A binder for this site on a protein-tyrosine-phosphatase faces a surface of mixed chemistry. Acidic and basic side chains lie among small nonpolar patches, spread over helix, strand and loop, and any polar group that the binder covers must be compensated for the water it loses. Every structure and binding outcome described here comes from computational prediction, not from measurement.

The target sequence is: MERWFHPSVSGVDAEKLLLERGFDGSFLARLSSSNPGAFTLSVRRGKEVTHIKIQNNGDFFDLYGGEKFATLSELVQYYMENGGQLKEKNGQIIELKQPLICAEPTTER

The starting design is a minibinder of 77 residues: GLEDIKLPVDPHYFEDENGKPMIAFFFLPEDSEDDDDFYVLKYYVNSDDPKDISEKEYERLKRIAERKAKEIILKNQ

Computed backbone of the complex, before any changes:
């Protein structure tokens, strides 16, 4: 059971939560409304929040490129442990430093 | 049209990385099916406490945000 997973949080809600309760490097994962079975990673960097779609094609999870993972948890763990591997298009580094903890029980993953 | 873009009436107050107060305005296209398809415009507030912003300052920032959001959406169409 992963506490950084927020199954009931939309993109707007994620932005609000990370701005209100997060700090630089705070992140969460949530469900994708546009791609069922897929997820979105929301990460705070300073005063900005970036929303990164996570691919789930039935064979693996990735960030539409980069390293491939068998599970969402492995993907999150990898990027938490490997700072500097995740970048915006403008070259700014996005780091997963600490999870924003979900107050509600998460679904089993 | 652009007049159909909904601005959430409840602002979201936060602090930047240096503890300075800010306000965020959200703009959601009405026809979007992607919950990541929104715009956020952030402004510093003229107050030491974002919860202590005057109604005049709030309305001023809201109007600036609305105009900017309409410009962004128009350019992207």
């Amino acid at each position: 059971m992963e506490r950084w997973f927020h199954p009931s949080v939309s993109g707007v809600d994620a932005e609000k939560l990370l701005l209100e309760r997060g700090f630089d490097g705070s992140f969460l994962a949530r469900l994708s409304s546009s791609n069922p079975g897929a997820f979105t990673l929301s990460v705070r960097r300073g005063k900005e929040v970036t929303h990164i779609k996570i691919q789930n094609n039935g064979d693996f999870f990735d960030l539409y490129g980069g390293e491939k993972f068998a599970t969402l948890s492995e993907l999150v763990q990898y990027y938490m442990e490997n700072g500097g591997q995740l970048k915006e298009k403008n070259g700014q580094i996005i780091e997963l430093k600490q999870p924003l903890i979900c107050a509600e029980p998460t679904t089993e993953r | 049209g652009l007049e159909d873009i909904k601005l959430p009436v409840d602002p979201h107050y936060f602090e930047d990385e240096n503890g300075k107060p800010m306000i965020a305005f959200f703009f959601l296209p009405e026809d979007s099916e992607d919950d990541d398809d929104f715009y956020v415009l952030k402004y510093y507030v003229n107050s030491d406490d974002p919860k202590d912003i005057s109604e005049k300052e709030y309305e001023r920032l809201k109007r600036i945000a609305e105009r900017k959001a309409k410009e962004i959406i128009l350019k992207n169409q």

In the starting model, the binder's sheet lays H12, F14, F26, V40 and K42 against the target's helical residues V12, E15, K16, L19 and E20. A binder loop carrying D34, D35 and D36 reaches target R30, S33 and K53, and binder F38 sits between the target helix and H51. This design is the first reference, and a mutant replaces the reference only when it is predicted to bind better.

Against the reference, the K6→F mutant wins on predicted affinity. Position 6 lies in a binder loop, and neither lysine nor phenylalanine makes a lasting contact with the target. Elsewhere, the backbone of binder D10 gains a hydrogen bond to target K16, while binder F38 loses its packing against target E15. The effect may be indirect, through the shape of the loop. K6→F is carried forward.

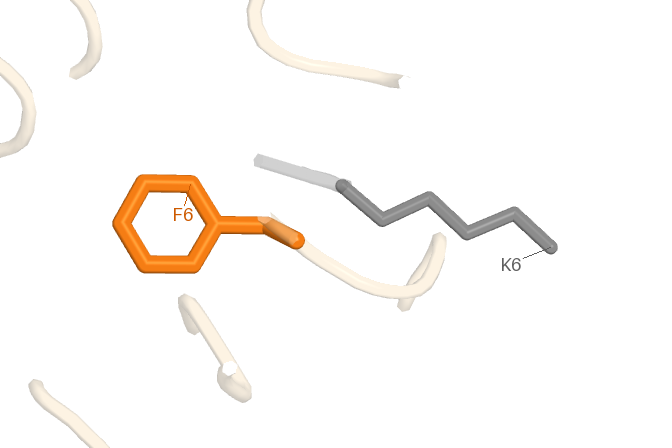
Binder K6→F, with the old side chain in gray and the new in orange; target residues, blue in these close-ups, are too distant to appear here. Throughout, dashed lines are the polar contacts of just the one model drawn; only those that persist from model to model count as bonds in the text.

V9→L/H12→K: no change in predicted binding. In the binder loop, V9 only grazes target V12 and K16, whereas leucine rests against V12. On the first strand, H12 lies against target K16 and E20 and hydrogen-bonds to the K16 backbone. Lysine keeps the K16 packing and exchanges the hydrogen bond for a salt bridge with E20. Binder F38 also regains target E15, but these changes bring no net advantage, and neither mutation is kept.

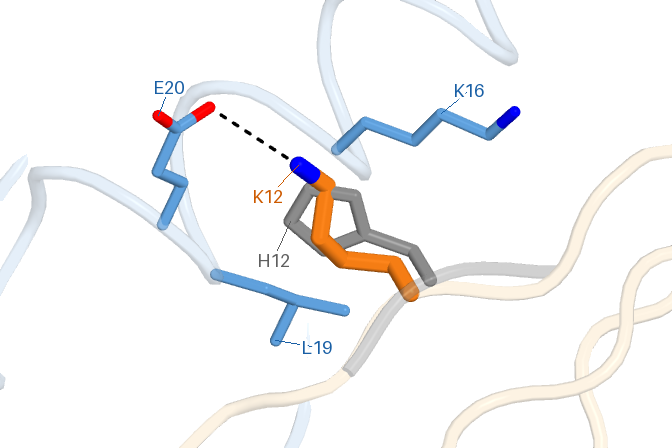
Binder H12→K beside target K16, L19 and E20.

For H12→I, the model expects binding to fall sharply. The mutant cannot be placed reliably on the target, so its contacts are unknown. Isoleucine is nonpolar and branches close to the backbone, and its side chain cannot replace the histidine's hydrogen bond. It is plausibly a poor neighbor for the charged K16 and E20 of the target.

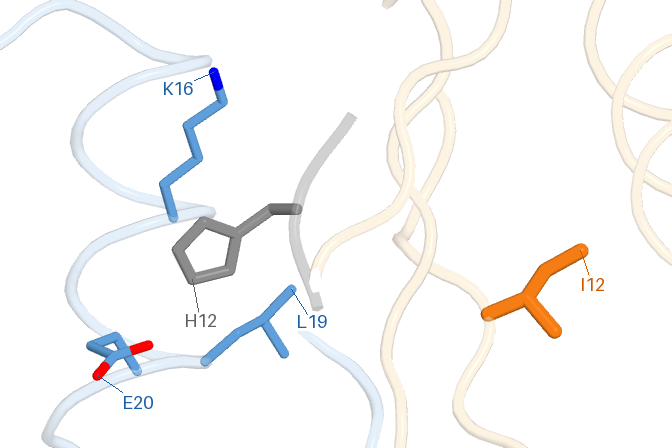
Binder H12→I, superimposed on the reference pose, with target K16, L19 and E20.

The binder bearing Y13→R/L41→F is predicted to outperform the reference. These positions belong to its first and third strands, and neither engages the target steadily before or after mutation. The contacts therefore do not explain the gain, and the effects of the two mutations cannot be separated. Both join K6→F in the reference.

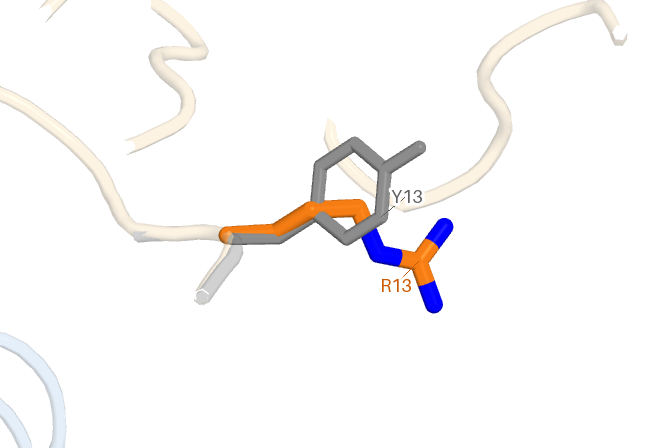
Binder Y13→R, with no target residue near enough to draw.

Modeling suggests that, upon K56→D, the binder retains its affinity for the target. The mutation reverses a charge on the binder's helix, where neither side chain has a regular partner on the target. A charge removed from the interface may simply matter little, and the reference keeps K56.

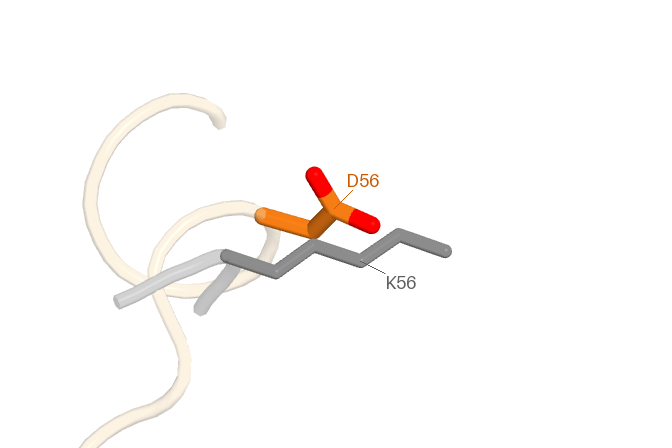
Binder K56→D, with no target residue in range.

With H12→W/D35→Y, the binder is expected to hold the target far less firmly. No dependable bound arrangement emerges. In the reference, binder H12 lies against target K16 and E20, while D35 forms a salt bridge with target R30, hydrogen-bonds to S33 and the G11 backbone, and nestles against S10 and S33. Tyrosine lacks the charge and compact shape that seem to suit this polar niche. Tryptophan adds bulk at position 12 as well, however, so either mutation or both could be responsible.

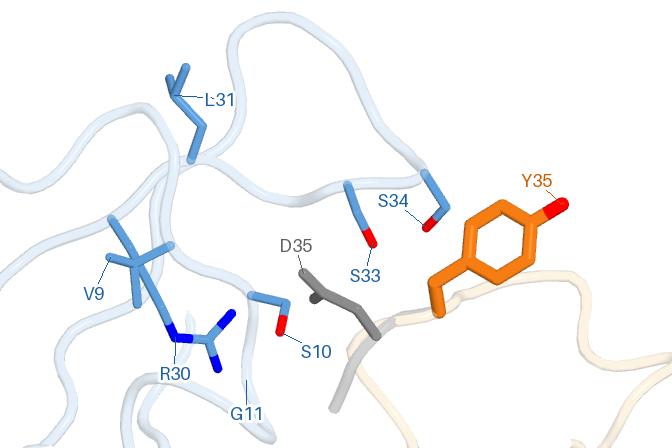
Binder D35→Y among target residues including S10, G11, R30 and S33.

Against the reference, the E33→Y mutant ties on computed affinity. This binder loop residue hydrogen-bonds to target S33 through its backbone, and tyrosine preserves the bond. A main-chain contact can survive a large change of side chain, which probably explains the tolerance. The mutation is not adopted.

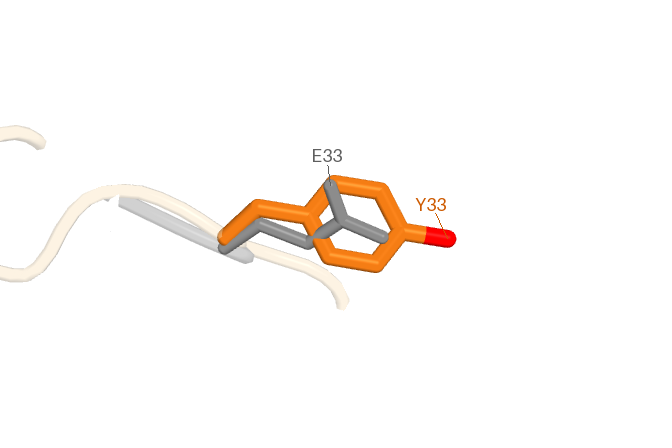
Binder E33→Y, with no target residue close enough to show.

F38→H: a much worse binder in the prediction. From its loop, binder F38 fits against target G11, V12, E15 and H51. Histidine still reaches all of these, now meeting E15 through a hydrogen bond. Elsewhere, binder D36 comes against target H51, and the backbone of binder E15 loses its bond to target R44. The likely lesson is that this spot prefers a larger, nonpolar ring, and that a new hydrogen bond need not repay the cost of taking a polar ring out of water.

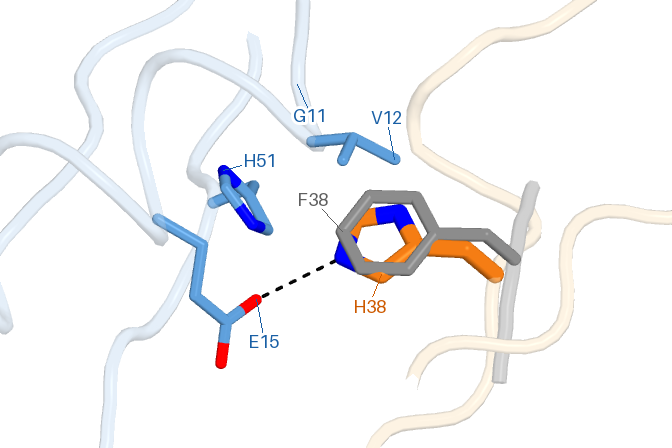
Binder F38→H with target G11, V12, E15 and H51.

For V9→I/F38→L, the model expects binding to drop steeply. Isoleucine settles against target V12, but leucine keeps only V12 and E15, giving up G11 and H51. Binder D36 picks up target H51, while binder F14, E15 and F26 lose their contacts with target K47, R44 and V12, respectively. Leucine is nonpolar but has no broad, flat face, so the result fits a need for the phenyl ring at position 38, although V9→I may contribute.

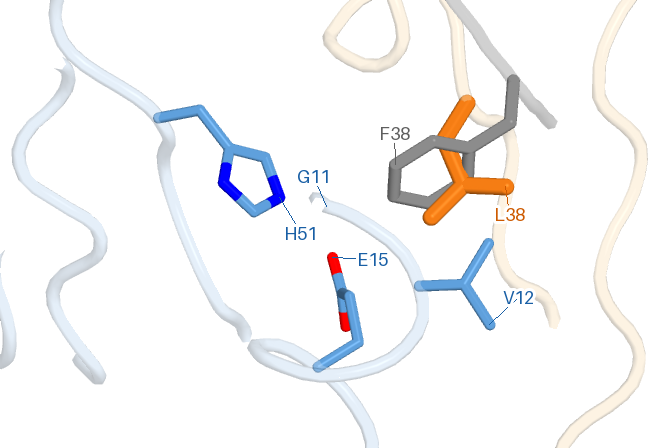
Binder F38→L with target G11, V12, E15 and H51.

The binder bearing V9→E is predicted to underperform the reference by a wide margin. Valine brushes target V12 and K16; glutamate brushes only K16 and forms no salt bridge with it. Binder L28 gains contact with target V12, but binder D35 loses its packing against target S10 and its bond to the G11 backbone. An unpaired charge near a nonpolar patch may be costly and may shift the acidic loop. A residue with little direct contact is thus not always free to vary.

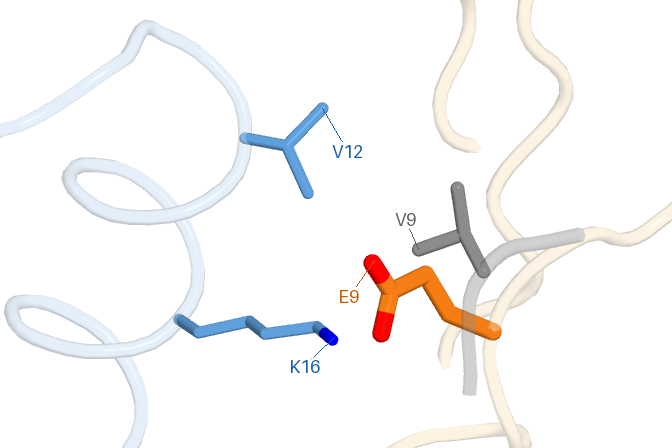
Binder V9→E near target V12 and K16.

Modeling suggests that, upon D34→K, the binder loses much of its affinity for the target. In the reference, this loop aspartate rests against target S34 and forms a salt bridge with target K53. The mutant yields no trustworthy complex to inspect, but a reasonable inference is that lysine turns the attraction to K53 into repulsion. Compare binder K56→D, where reversing a charge with no target partner makes little difference.

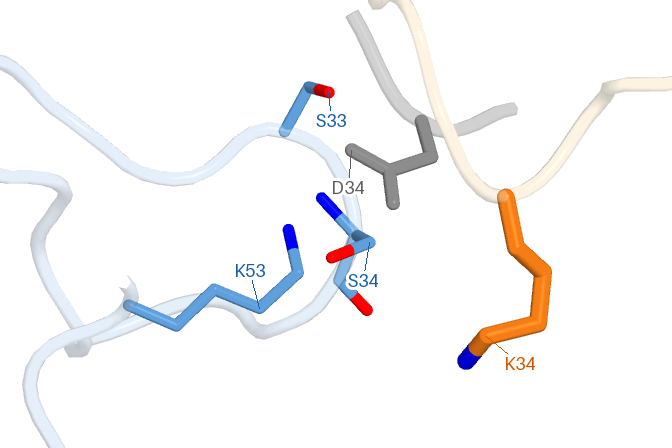
Binder D34→K, superimposed on the reference pose, with target S33, S34 and K53.

With V40→A, the binder is expected to hold the target about as firmly. Valine on the third strand leans on target E15, which the shorter alanine scarcely reaches. Nearby, binder K42 shifts its packing from target L19 and K47 to E48. The valine contact appears dispensable, but removing it offers no benefit, and V40 stays.

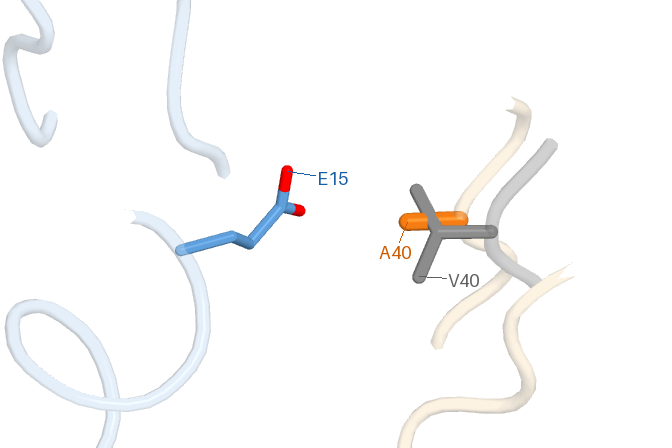
Binder V40→A opposite target E15.

Against the reference, the binder's E15→S mutant ties on predicted affinity. This first-strand residue uses its backbone to hydrogen-bond to target R44, and serine does the same. As at binder position 33, the glutamate side chain seems to add little, even with an arginine in the vicinity. The reference is unchanged.

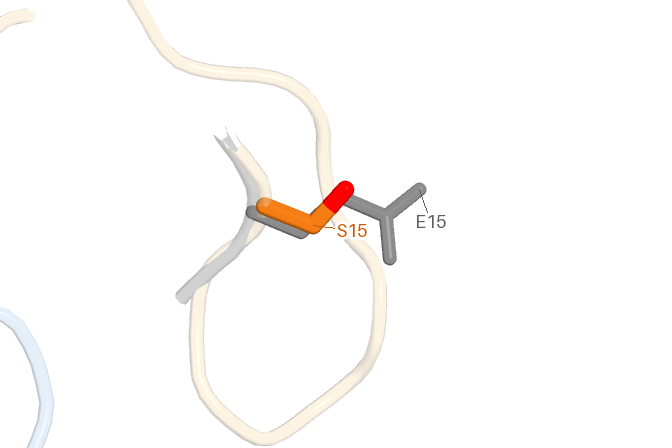
Binder E15→S, with no target residue near enough to appear.

M22→N/V40→L: no appreciable change in modeled binding. On the second strand, asparagine gives up the methionine's contact with target K47, while leucine at position 40 maintains the packing against target E15. Binder V9 and D35 gain contacts with target V12, and binder D34 gains a hydrogen bond to target S34. In exchange, binder F14 leaves target K47, binder E15 leaves R44, and binder D36 loses its salt bridge with K53. The gains and losses may offset each other, and neither mutation is retained.

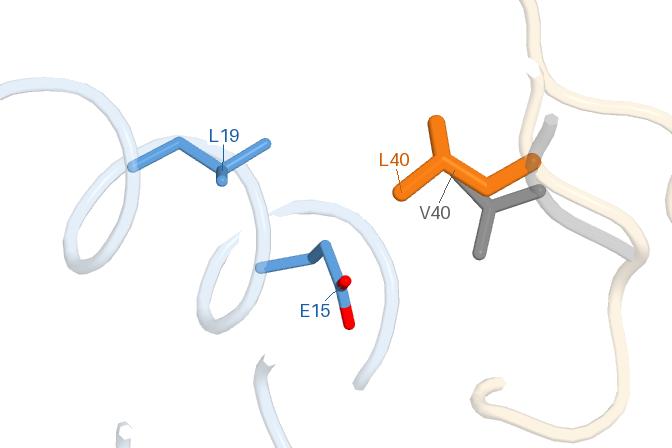
Binder V40→L with target E15 and L19.

For F14→S, the model expects binding to fall. The phenylalanine on the binder's first strand spans target L19 and K47, whereas serine touches only L19. A lysine has a long hydrocarbon stem beneath its charge, so an aromatic ring can cover it together with a neighboring leucine. Serine is presumably too small and polar to do that job.

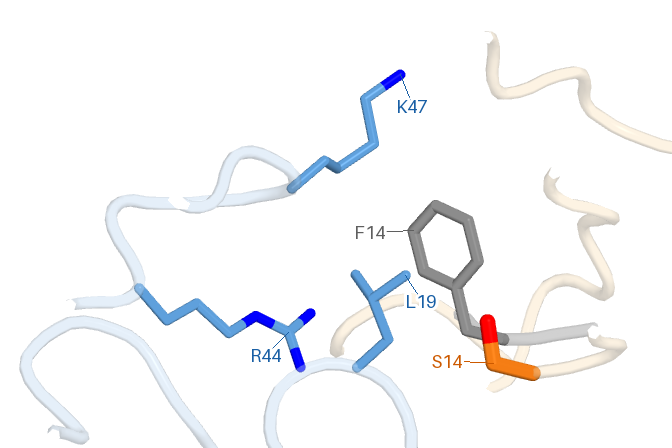
Binder F14→S with target L19, R44 and K47.

The binder bearing D16→N is predicted to perform far below the reference. The first-strand aspartate makes only glancing contact with target R44 and K47, and asparagine has no persistent contact at all. Binder F14 also loses target K47, while binder D36 gains target H51. Since the two side chains are nearly the same size, the likeliest cause is the lost negative charge, which can attract basic residues without forming a close salt bridge.

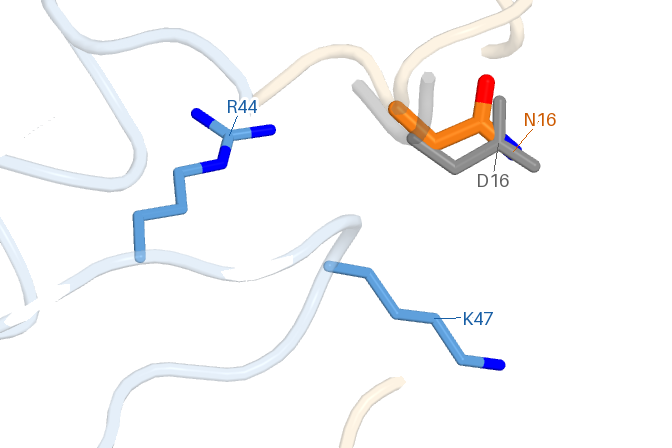
Binder D16→N near target R44 and K47.

Modeling suggests that, upon A24→N, the binder loses affinity for the target. Both side chains at this second-strand position only skim target L19, but the surrounding contacts change. Binder H12, F14 and E15 part from target E20, K47 and R44, respectively. Binder E17 gains a salt bridge with R44, and binder V9 and D36 gain packing against target V12 and H51. A larger, polar group beside the leucine may disturb how the sheet is seated.

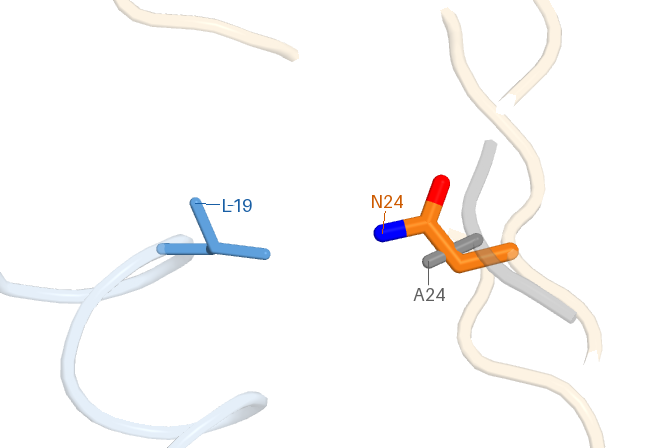
Binder A24→N beside target L19.

With H12→Q, the binder is predicted to hold the target more firmly. Glutamine stays against target K16 but gives up the histidine's contact with E20, and binder L28 gains packing against target V12. These contacts alone do not clearly explain the gain. A flexible, polar side chain may suit this charged edge, which would agree with the tolerated lysine and the poor results with isoleucine and tryptophan, although lysine and tryptophan each come with a second mutation. H12→Q is carried forward.

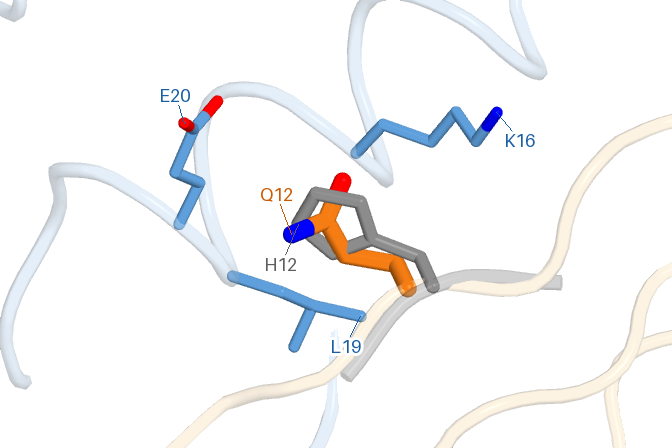
Binder H12→Q beside target K16, L19 and E20.

The best design overall is K6→F/H12→Q/Y13→R/L41→F. It is predicted to bind far better than the starting design, and its interface is modeled with confidence.

Its sequence is: GLEDIFLPVDPQRFEDENGKPMIAFFFLPEDSEDDDDFYVFKYYVNSDDPKDISEKEYERLKRIAERKAKEIILKNQ

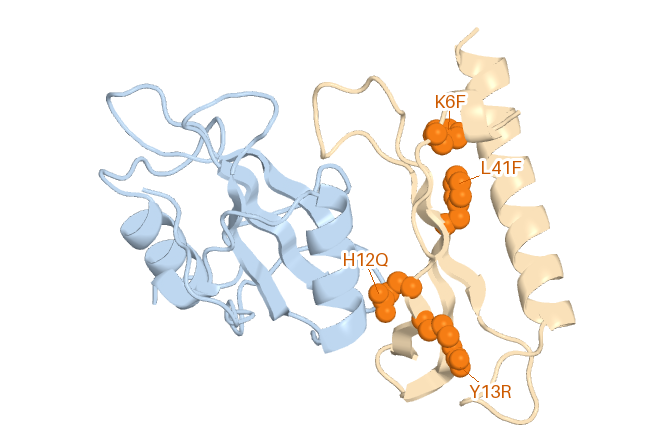
The whole final complex, with the target in pale blue, the binder in pale orange, and the side chains that differ from the start as orange spheres.

For this target, the predictions favor a binder that places acidic groups near the basic residues and aromatic rings on the nonpolar patches. Binder D34, D35 and D36 meet target R30, K53 and the nearby serines, with the clearest evidence for D34. Binder D16 supplies negative charge near target R44 and K47. Phenylalanine is preferred at position 38, against target G11, V12, E15 and H51, and at position 14, across target L19 and K47. Binder F26 covers the target helix and K42 pairs with target E15 and E48, though neither is tested by mutation.

Around this core, the predictions favor glutamine at binder position 12, a nonpolar residue such as valine at 9, and the small alanine at 24. They also favor F6 and the R13/F41 pair, for reasons that direct contacts do not reveal. Binder positions 15 and 33, which act through the backbone, tolerate the changes tried, as do 22, 40 and 56. The changes to avoid are reversing the charge at 34, neutralizing it at 16, introducing an acid at 9, placing isoleucine at 12 or asparagine at 24, and trading the phenyl rings at 14 and 38 for smaller or more polar side chains.